# Substitutions in a minibinder against NapF

The target is the ferredoxin-type protein NapF from Pseudomonadota.

Target sequence: MTALVSRRNFLRGRFSPRTAPLRPPWALAEAVFLQACTRCGDCRTACPTRIIVGDSDGGGYPVLDFGAGECTFCAACVSACASGALHRVDEQSAWRVRASITAPCLAQRQVECRICADQCAAGAIAFLARPGGIAAPVVDTSRCTGCGACVAPCPTRAIRVA

Starting binder sequence: DSLIEKFKREIKNGFNFEETAGFYRGRAQPKGSFKEFEELLKIVIKHYKKNGEYKLAYRFLRRWRRVVKRFKYSKEFLKIIDKVEKELLQ

The two are predicted to dock like this:
């Protein structure tokens, strides 16, 4: 995947290479998605938690922003997608993305915090005791849906979904 | 197959419980399919209860209350959620 670093991302402290954007659930494979998506915005309008936004750095294609909430897997975005760029057959998982805990996590830095586990309806985040320390979060990727519910409530924005 | 039978088949085939429940709620709720919504919810709550996962059952109910408030029939679906909570968790 070709790495892209925009001037805007650099000025906002986003100097890492751009990774693949997180598309709405049940998006076709990226290359096919780009060919099919008309950028009409109907998926954004349909999303009941309003987590679908236009990616101004990436040509206006839809991306997820978990700052507003989480994916509930209702498929309203799929139903609104006339081009079929979002498409679910029966028995198809929405995506493979999962949450991971990164360095700014308060609990990993020995400050008491359990907020992410409280937000996780899937029960995917456990706090495991450490010798002499504050329990730290561990994500069970087999239970995690990638829904993003834990992202916005995190006080240090330490949770990544990829 | 009915919405409930499709849900049960996907769970039997190893699909994620939370994701699959969200999908089938999304099929039932906009159409006002109250009976199927209630049956789906009972299956989910009984699953958590059987596994001793009462905190997850309450987190699941909290999420679904938040979601149904944004749609048609919010009053009706909230009553169903309250009913199931009382019958199965209290």
């Amino acid at each position: 995947m070709t790495a892209l670093v925009s001037r805007r991302n650099f000025l906002r402290g986003r100097f890492s290479p751009r990774t693949a954007p997180l598309r709405p659930p049940w998006a076709l494979a990226e290359a096919v998605f780009l060919q099919a998506c008309t950028r009409c915005g109907d998926c954004r309008t349909a999303c009941p938690t309003r987590i679908i936004v236009g990616d101004s750095d990436g040509g206006g294609y839809p991306v997820l922003d978990f700052g507003a909430g989480e994916c509930t897997f209702c498929a309203a975005c799929v139903s609104a997608c006339a081009s079929g760029a979002l498409h679910r057959v029966d028995e198809q998982s929405a995506w493979r993305v999962r949450a991971s805990i990164t360095a700014p996590c308060l609990a990993q830095r020995q400050v008491e915090c359990r907020i992410c586990a409280d937000q996780c309806a899937a029960g995917a985040i456990a706090f495991l005791a450490r010798p002499g320390g504050i329990a730290a979060p561990v994500v069970d990727t087999s239970r995690c849906t990638g829904c993003g519910a834990c992202v916005a409530p995190c006080p240090t924005r330490a949770i990544r979904v990829a | 197959d009915s919405l409930i039978e499709k849900f049960k088949r996907e769970i039997k085939n190893g699909f994620n419980f939370e994701e699959t429940a969200g999908f089938y709620r999304g099929r039932a709720q906009p159409k006002g399919s109250f009976k199927e919504f209630e049956e789906l919810l009972k299956i989910v709550i009984k699953h958590y209860k059987k596994n001793g996962e009462y905190k997850l059952a309450y987190r699941f109910l909290r999420r679904w209350r938040r979601v149904v408030k944004r749609f048609k029939y919010s009053k009706e679906f909230l009553k169903i959620i309250d009913k199931v909570e009382k019958e199965l968790l209290q």

All structures and outcomes here come from computation, and none has been measured.

## Helices 2 and 4 of the binder

Round 1. Would you expect p.Glu19Tyr + p.Arg70Asp to destabilise the binder–target complex?

Prediction: Yes, likely severely. In the starting binder, Glu19 lies against target Phe73, Ser93 and Ala94 and hydrogen-bonds to the Ala94 backbone, while Arg70 bonds to the backbone of target Pro48. The variant cannot be placed reliably, and neither substitution can be blamed alone. The starting binder remains the template, meaning the best design so far.

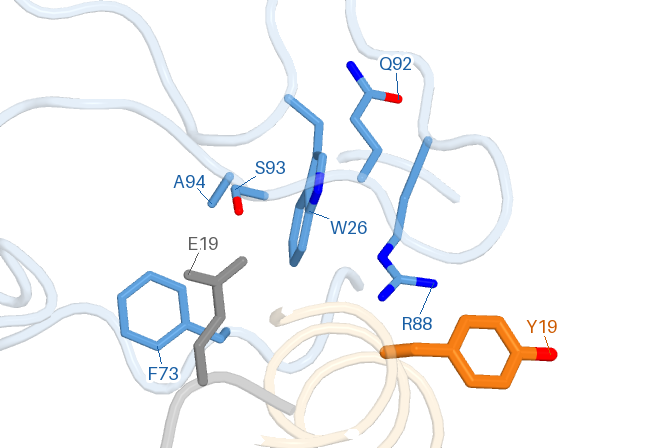
p.Glu19Tyr overlaid on the template pose near target Phe73, Ser93 and Ala94, with the old side chain gray, the new one orange and target residues blue. Only one of the repeated predictions is pictured each time, with dashes for its possible hydrogen bonds; some don't hold up in repeat predictions, and the text doesn't count them.

Round 2. Does p.Phe60Ile + p.Phe71Asp impair binding to the target?

Prediction: No, it improves binding. Binder position 60 only grazes target Ala121 before and after, and Asp71 gives up the contact Phe71 makes with target Pro48. Binder Arg25 gains a hydrogen bond to target Thr72, but other contacts disappear, leaving the gain unexplained. Both substitutions enter the template.

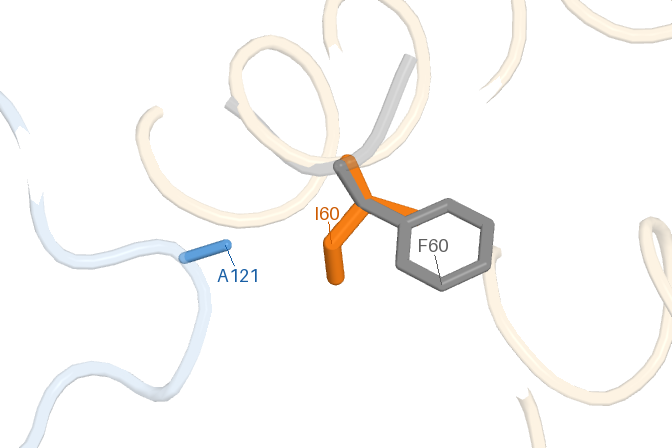
p.Phe60Ile beside target Ala121.

Round 3. Up, down or flat: how does p.Glu19Thr + p.Arg63Phe affect binding?

Prediction: Sharply down. No dependable pose emerges. Threonine may be too short to reach target Ala94 as Glu19 does, and phenylalanine cannot reproduce the salt bridge from Arg63 to target Glu70.

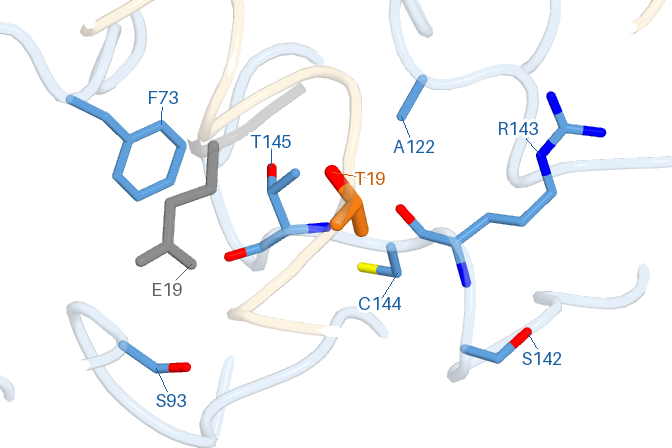
p.Glu19Thr overlaid on the template pose near target Phe73, Ser93 and Thr145.

Round 4. Would you expect p.Glu18Tyr + p.Tyr24Leu + p.Arg63His + p.Val67Ser to destabilise the complex?

Prediction: Yes, it is likely destabilised. Binder Tyr18 extends its position's contacts from target Ala122 to Phe73, Ala121 and Thr145. Binder Ser67 still meets target Thr72, while Leu24 loses a faint contact with target Arg88. His63 trades the salt bridge to target Glu70 for a hydrogen bond and packing, so lost charge pairing may outweigh the added surface.

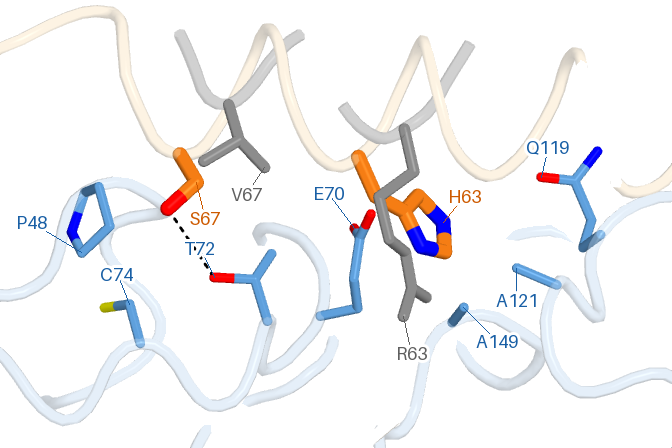
p.Arg63His + p.Val67Ser with target Glu70 and Thr72.

Round 5. Does p.Tyr24Asp impair binding?

Prediction: Yes, greatly. Binder Tyr24 only brushes target Arg88, yet the variant has no trustworthy placement. The contacts do not explain this; perhaps the ring supports the binder's fold, or aspartate weakens helix 2.

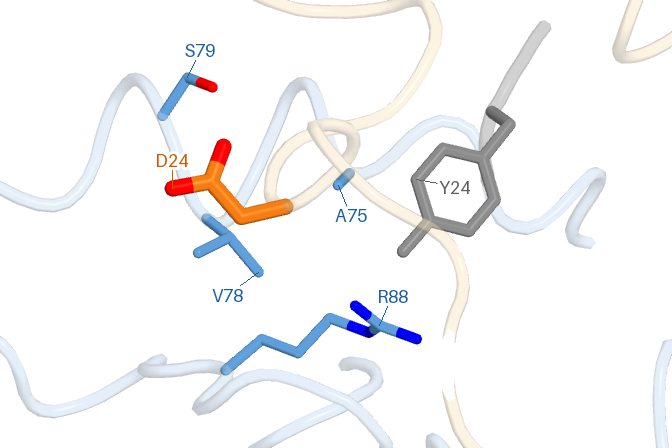
p.Tyr24Asp overlaid on the template pose near target Ala75, Ser79 and Arg88.

Round 6. Up, down or flat: how does p.Gly26Leu affect binding?

Prediction: Down. Glycine scarcely meets target Cys74, whereas leucine rests against both Cys74 and Ala76. However, binder Arg9 and Asn13 lose their polar links to target Glu91, suggesting that the extra bulk shifts the binder.

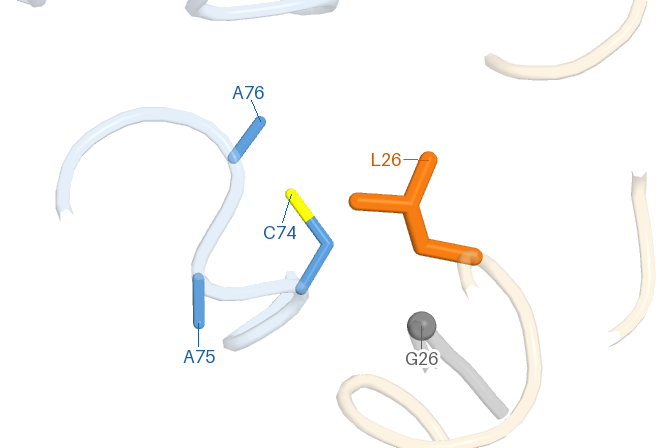
p.Gly26Leu with target Cys74, Ala75 and Ala76.

Round 7. Would you expect p.Glu19Asp + p.Arg25Asn + p.Leu56Val + p.Arg62Asp to destabilise the complex?

Prediction: Yes, likely by a wide margin. The variant's pose is uncertain. All four side chains shorten, which could cost their respective contacts with target Ala94, Thr72, Ala122 and Asp118. Binder Asp62 might also repel target Asp118.

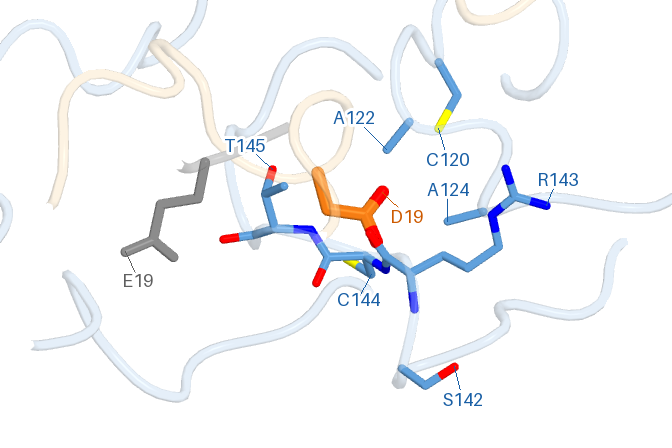
p.Glu19Asp overlaid on the template pose near target Ala122, Arg143 and Thr145.

Round 8. Does p.Phe23Tyr impair binding?

Prediction: No, it improves binding. Either ring nestles against target Trp26, Ala75 and Arg88, with a main-chain hydrogen bond to target Phe73. The hydroxyl may suit the polar surroundings of Arg88, although no new contact accounts for the gain. Tyr23 joins the template.

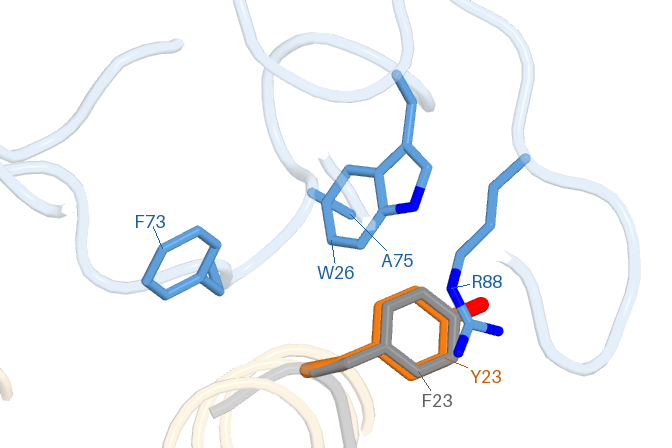
p.Phe23Tyr with target Trp26, Phe73, Ala75 and Arg88.

## Around target Glu91 and Glu70

Round 9. Up, down or flat: how does p.Ile11Val + p.Phe15Lys + p.Arg25Leu + p.Arg63Lys affect binding?

Prediction: Far down. Binder Lys15 loses the phenylalanine's contact with target Gln92 and brings positive charge near target Arg88. Leu25 drops the hydrogen bond to target Thr72, and Lys63 touches target Glu70 without the former salt bridge. Any of these may contribute; position 11 has no lasting target contact in either form.

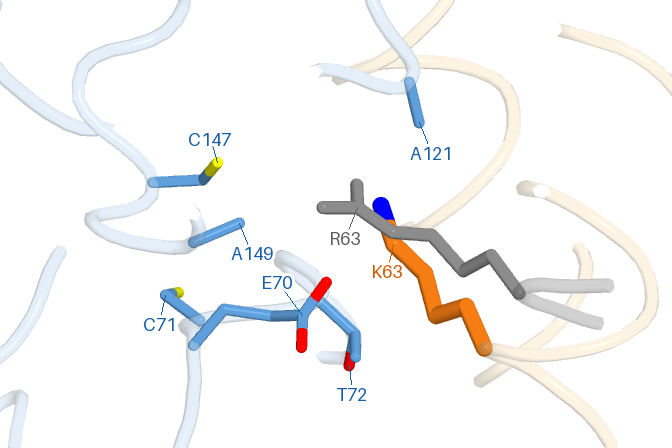
p.Arg63Lys with target Glu70, Thr72 and Ala121.

Round 10. Would you expect p.Arg9Asp + p.Arg25Leu to destabilise the complex?

Prediction: Yes, it is likely destabilised. Reversing the charge at binder position 9 removes a salt bridge to target Glu91, and the Leu25 side chain cannot hydrogen-bond to target Thr72. Binder Glu53 also loses its salt bridge to target Arg143. New contacts with target Thr145 and Ala121 apparently fail to compensate.

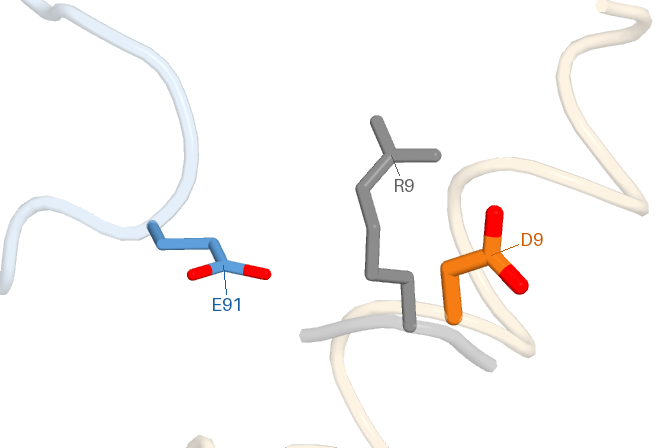
p.Arg9Asp beside target Glu91.

Round 11. Does p.Asn13Ser + p.Phe15Met + p.Val67Ile + p.Arg70Tyr impair binding?

Prediction: No, it improves binding. Binder Ser13 touches target Glu91 without asparagine's hydrogen bond, Met15 preserves packing with target Glu91 and Gln92, and Ile67 stays against target Thr72. Tyr70 removes a positive charge near target Arg50, plausibly easing repulsion. Elsewhere, binder Arg62 gains a salt bridge to target Asp118, while Arg9 loses its own to target Glu91. All four substitutions enter the template, with their separate contributions unknown.

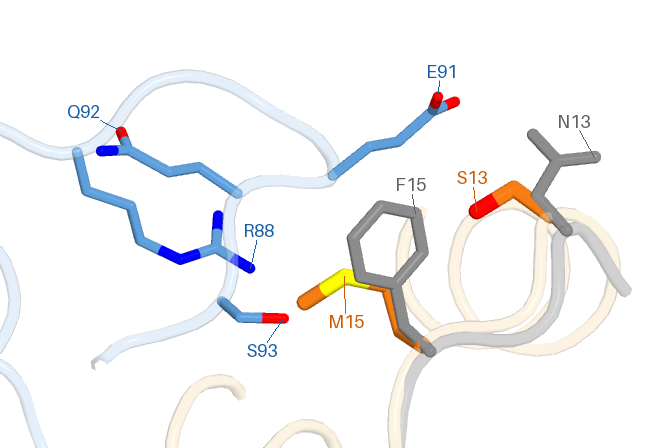
p.Phe15Met + p.Asn13Ser with target Glu91 and Gln92.

Round 12. Up, down or flat: how does p.Arg66Lys affect binding?

Prediction: Roughly flat. Lysine preserves the salt bridge to target Glu70, suggesting that either positive side chain serves here. The template keeps Arg66.

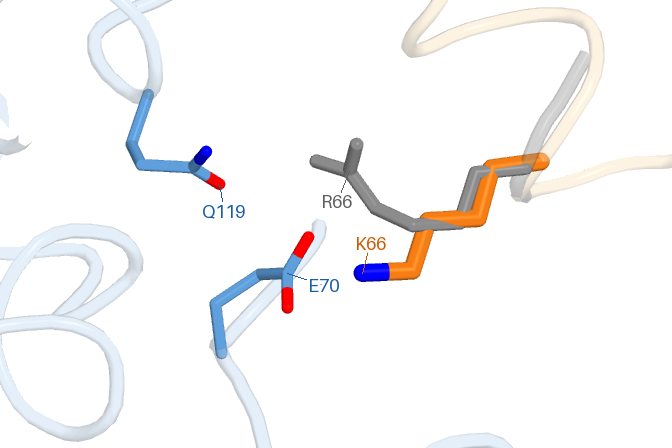
p.Arg66Lys with target Glu70 and Gln119.

## Around target Cys74 and Arg143

Round 13. Would you expect p.Arg27Gln to destabilise the complex?

Prediction: No, stability likely stays about the same. Glutamine retains the hydrogen bond to the backbone of target Cys74 and loses the one to target Ser79, which therefore seems dispensable. The template keeps Arg27.

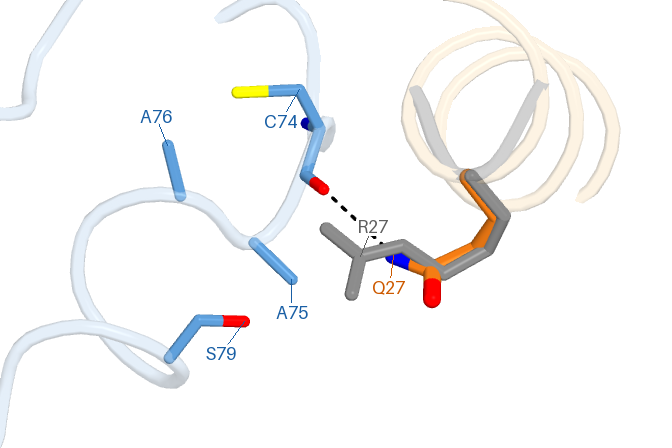
p.Arg27Gln with target Cys74 and Ser79.

Round 14. Does p.Asn16Phe impair binding?

Prediction: Yes, severely. Asn16, in a binder loop, hydrogen-bonds to the backbone of target Arg143, and the variant finds no convincing pose. A bulky ring with no polar group probably forfeits that bond and may distort the loop.

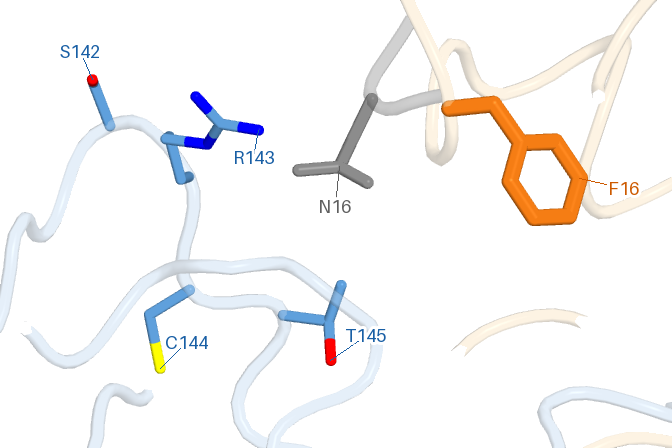
p.Asn16Phe overlaid on the template pose near target Ser142, Arg143 and Thr145.

Round 15. Up, down or flat: how does p.Glu10Thr + p.Glu53Ser + p.Leu56Tyr + p.Arg62Tyr affect binding?

Prediction: Steeply down. Binder positions 10, 53 and 62 lose their salt bridges to target Arg88, Arg143 and Asp118, respectively. Tyr56 only skims the surface, whereas leucine sits against target Ala121, Ala122 and Gly123. Lost charge pairing and looser packing could both matter.

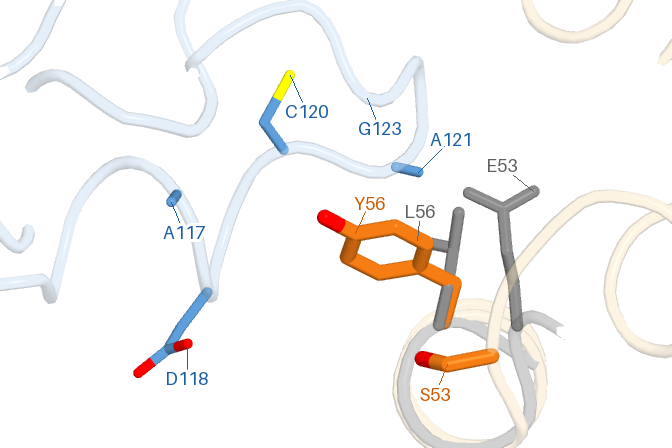
p.Leu56Tyr + p.Glu53Ser near target Asp118, Ala121 and Gly123, with the template overlaid on the new pose.

Round 16. Would you expect p.Glu18Met + p.Glu19His to destabilise the complex?

Prediction: Yes, likely severely. Binder position 18 moves from target Ala122 to Thr145. His19 keeps the bond to the target Ala94 backbone and adds one to Thr145, but leaves Ser93. Binder Asn16 also loses its bond to target Arg143, so the new contacts may come at the expense of more useful ones.

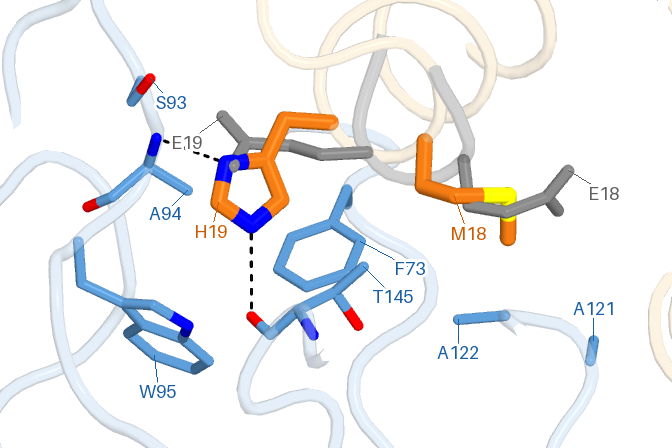
p.Glu19His + p.Glu18Met with target Phe73, Ala94, Ala122 and Thr145.

Round 17. Does p.Gly22Thr + p.Tyr23Val impair binding?

Prediction: Yes, greatly. Binder Thr22 presses on target Phe73, which glycine only grazes. Val23 still touches target Trp26 but loses Ala75, Arg88 and the main-chain bond to Phe73, and binder Arg27 loses both its hydrogen bonds to the target. Added bulk beside a missing ring may unseat helix 2.

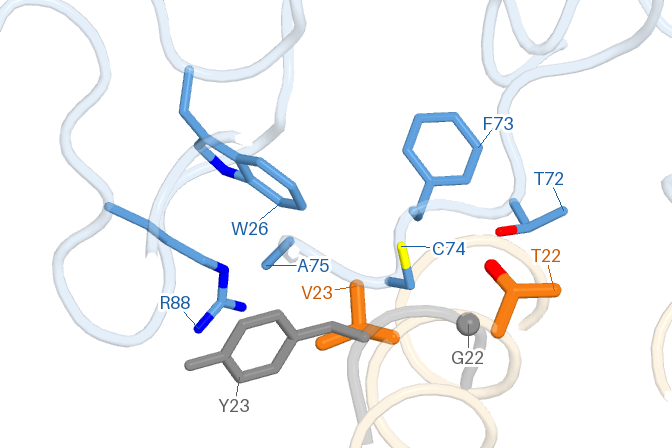
p.Tyr23Val + p.Gly22Thr with target Trp26, Phe73, Ala75 and Arg88.

## The whole interface

The best design is the template from round 11, carrying p.Asn13Ser + p.Phe15Met + p.Phe23Tyr + p.Phe60Ile + p.Val67Ile + p.Arg70Tyr + p.Phe71Asp. It is predicted to bind far better than the starting binder, with a confidently modelled interface.

Final binder sequence: DSLIEKFKREIKSGMNFEETAGYYRGRAQPKGSFKEFEELLKIVIKHYKKNGEYKLAYRILRRWRRIVKYDKYSKEFLKIIDKVEKELLQ

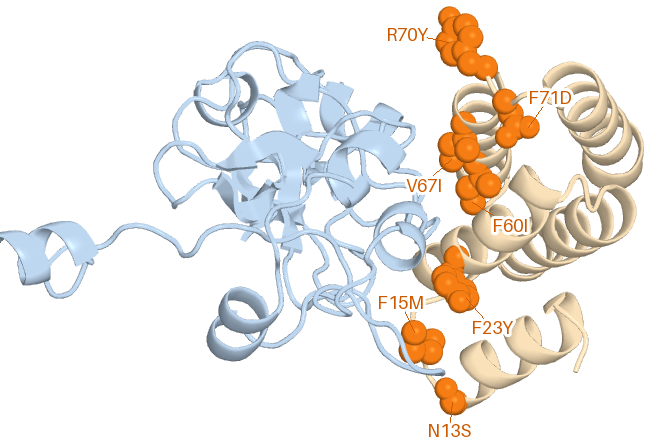
The final complex, with the target pale blue, the binder pale orange and side chains that differ from the start as orange spheres.

What does NapF want from a binder?

In helix 2, the predictions favor an aromatic ring at position 23, preferably tyrosine, against target Trp26, Ala75 and Arg88. Single substitutions also support keeping binder Tyr24, tiny Gly26 and the polar loop residue Asn16. Glu19 appears important, since every variant replacing it fares far worse, although each carries other substitutions too.

Around this centre, the predictions favor complementary charges: acidic binder residues at 10 and 53 facing target Arg88 and Arg143, and arginines at 62 and 63 facing target Asp118 and Glu70. Hydrophobic side chains at binder positions 15, 56 and 67 provide packing, and Arg25 bonds to target Thr72. These preferences rest on combined substitutions and are less certain. Lysine is tolerated at 66, as is glutamine at 27.

The predictions argue against bulky hydrophobic residues at binder positions 16 and 26, aspartate at 24 and, more tentatively, positive charge close to target Arg50 or Arg88.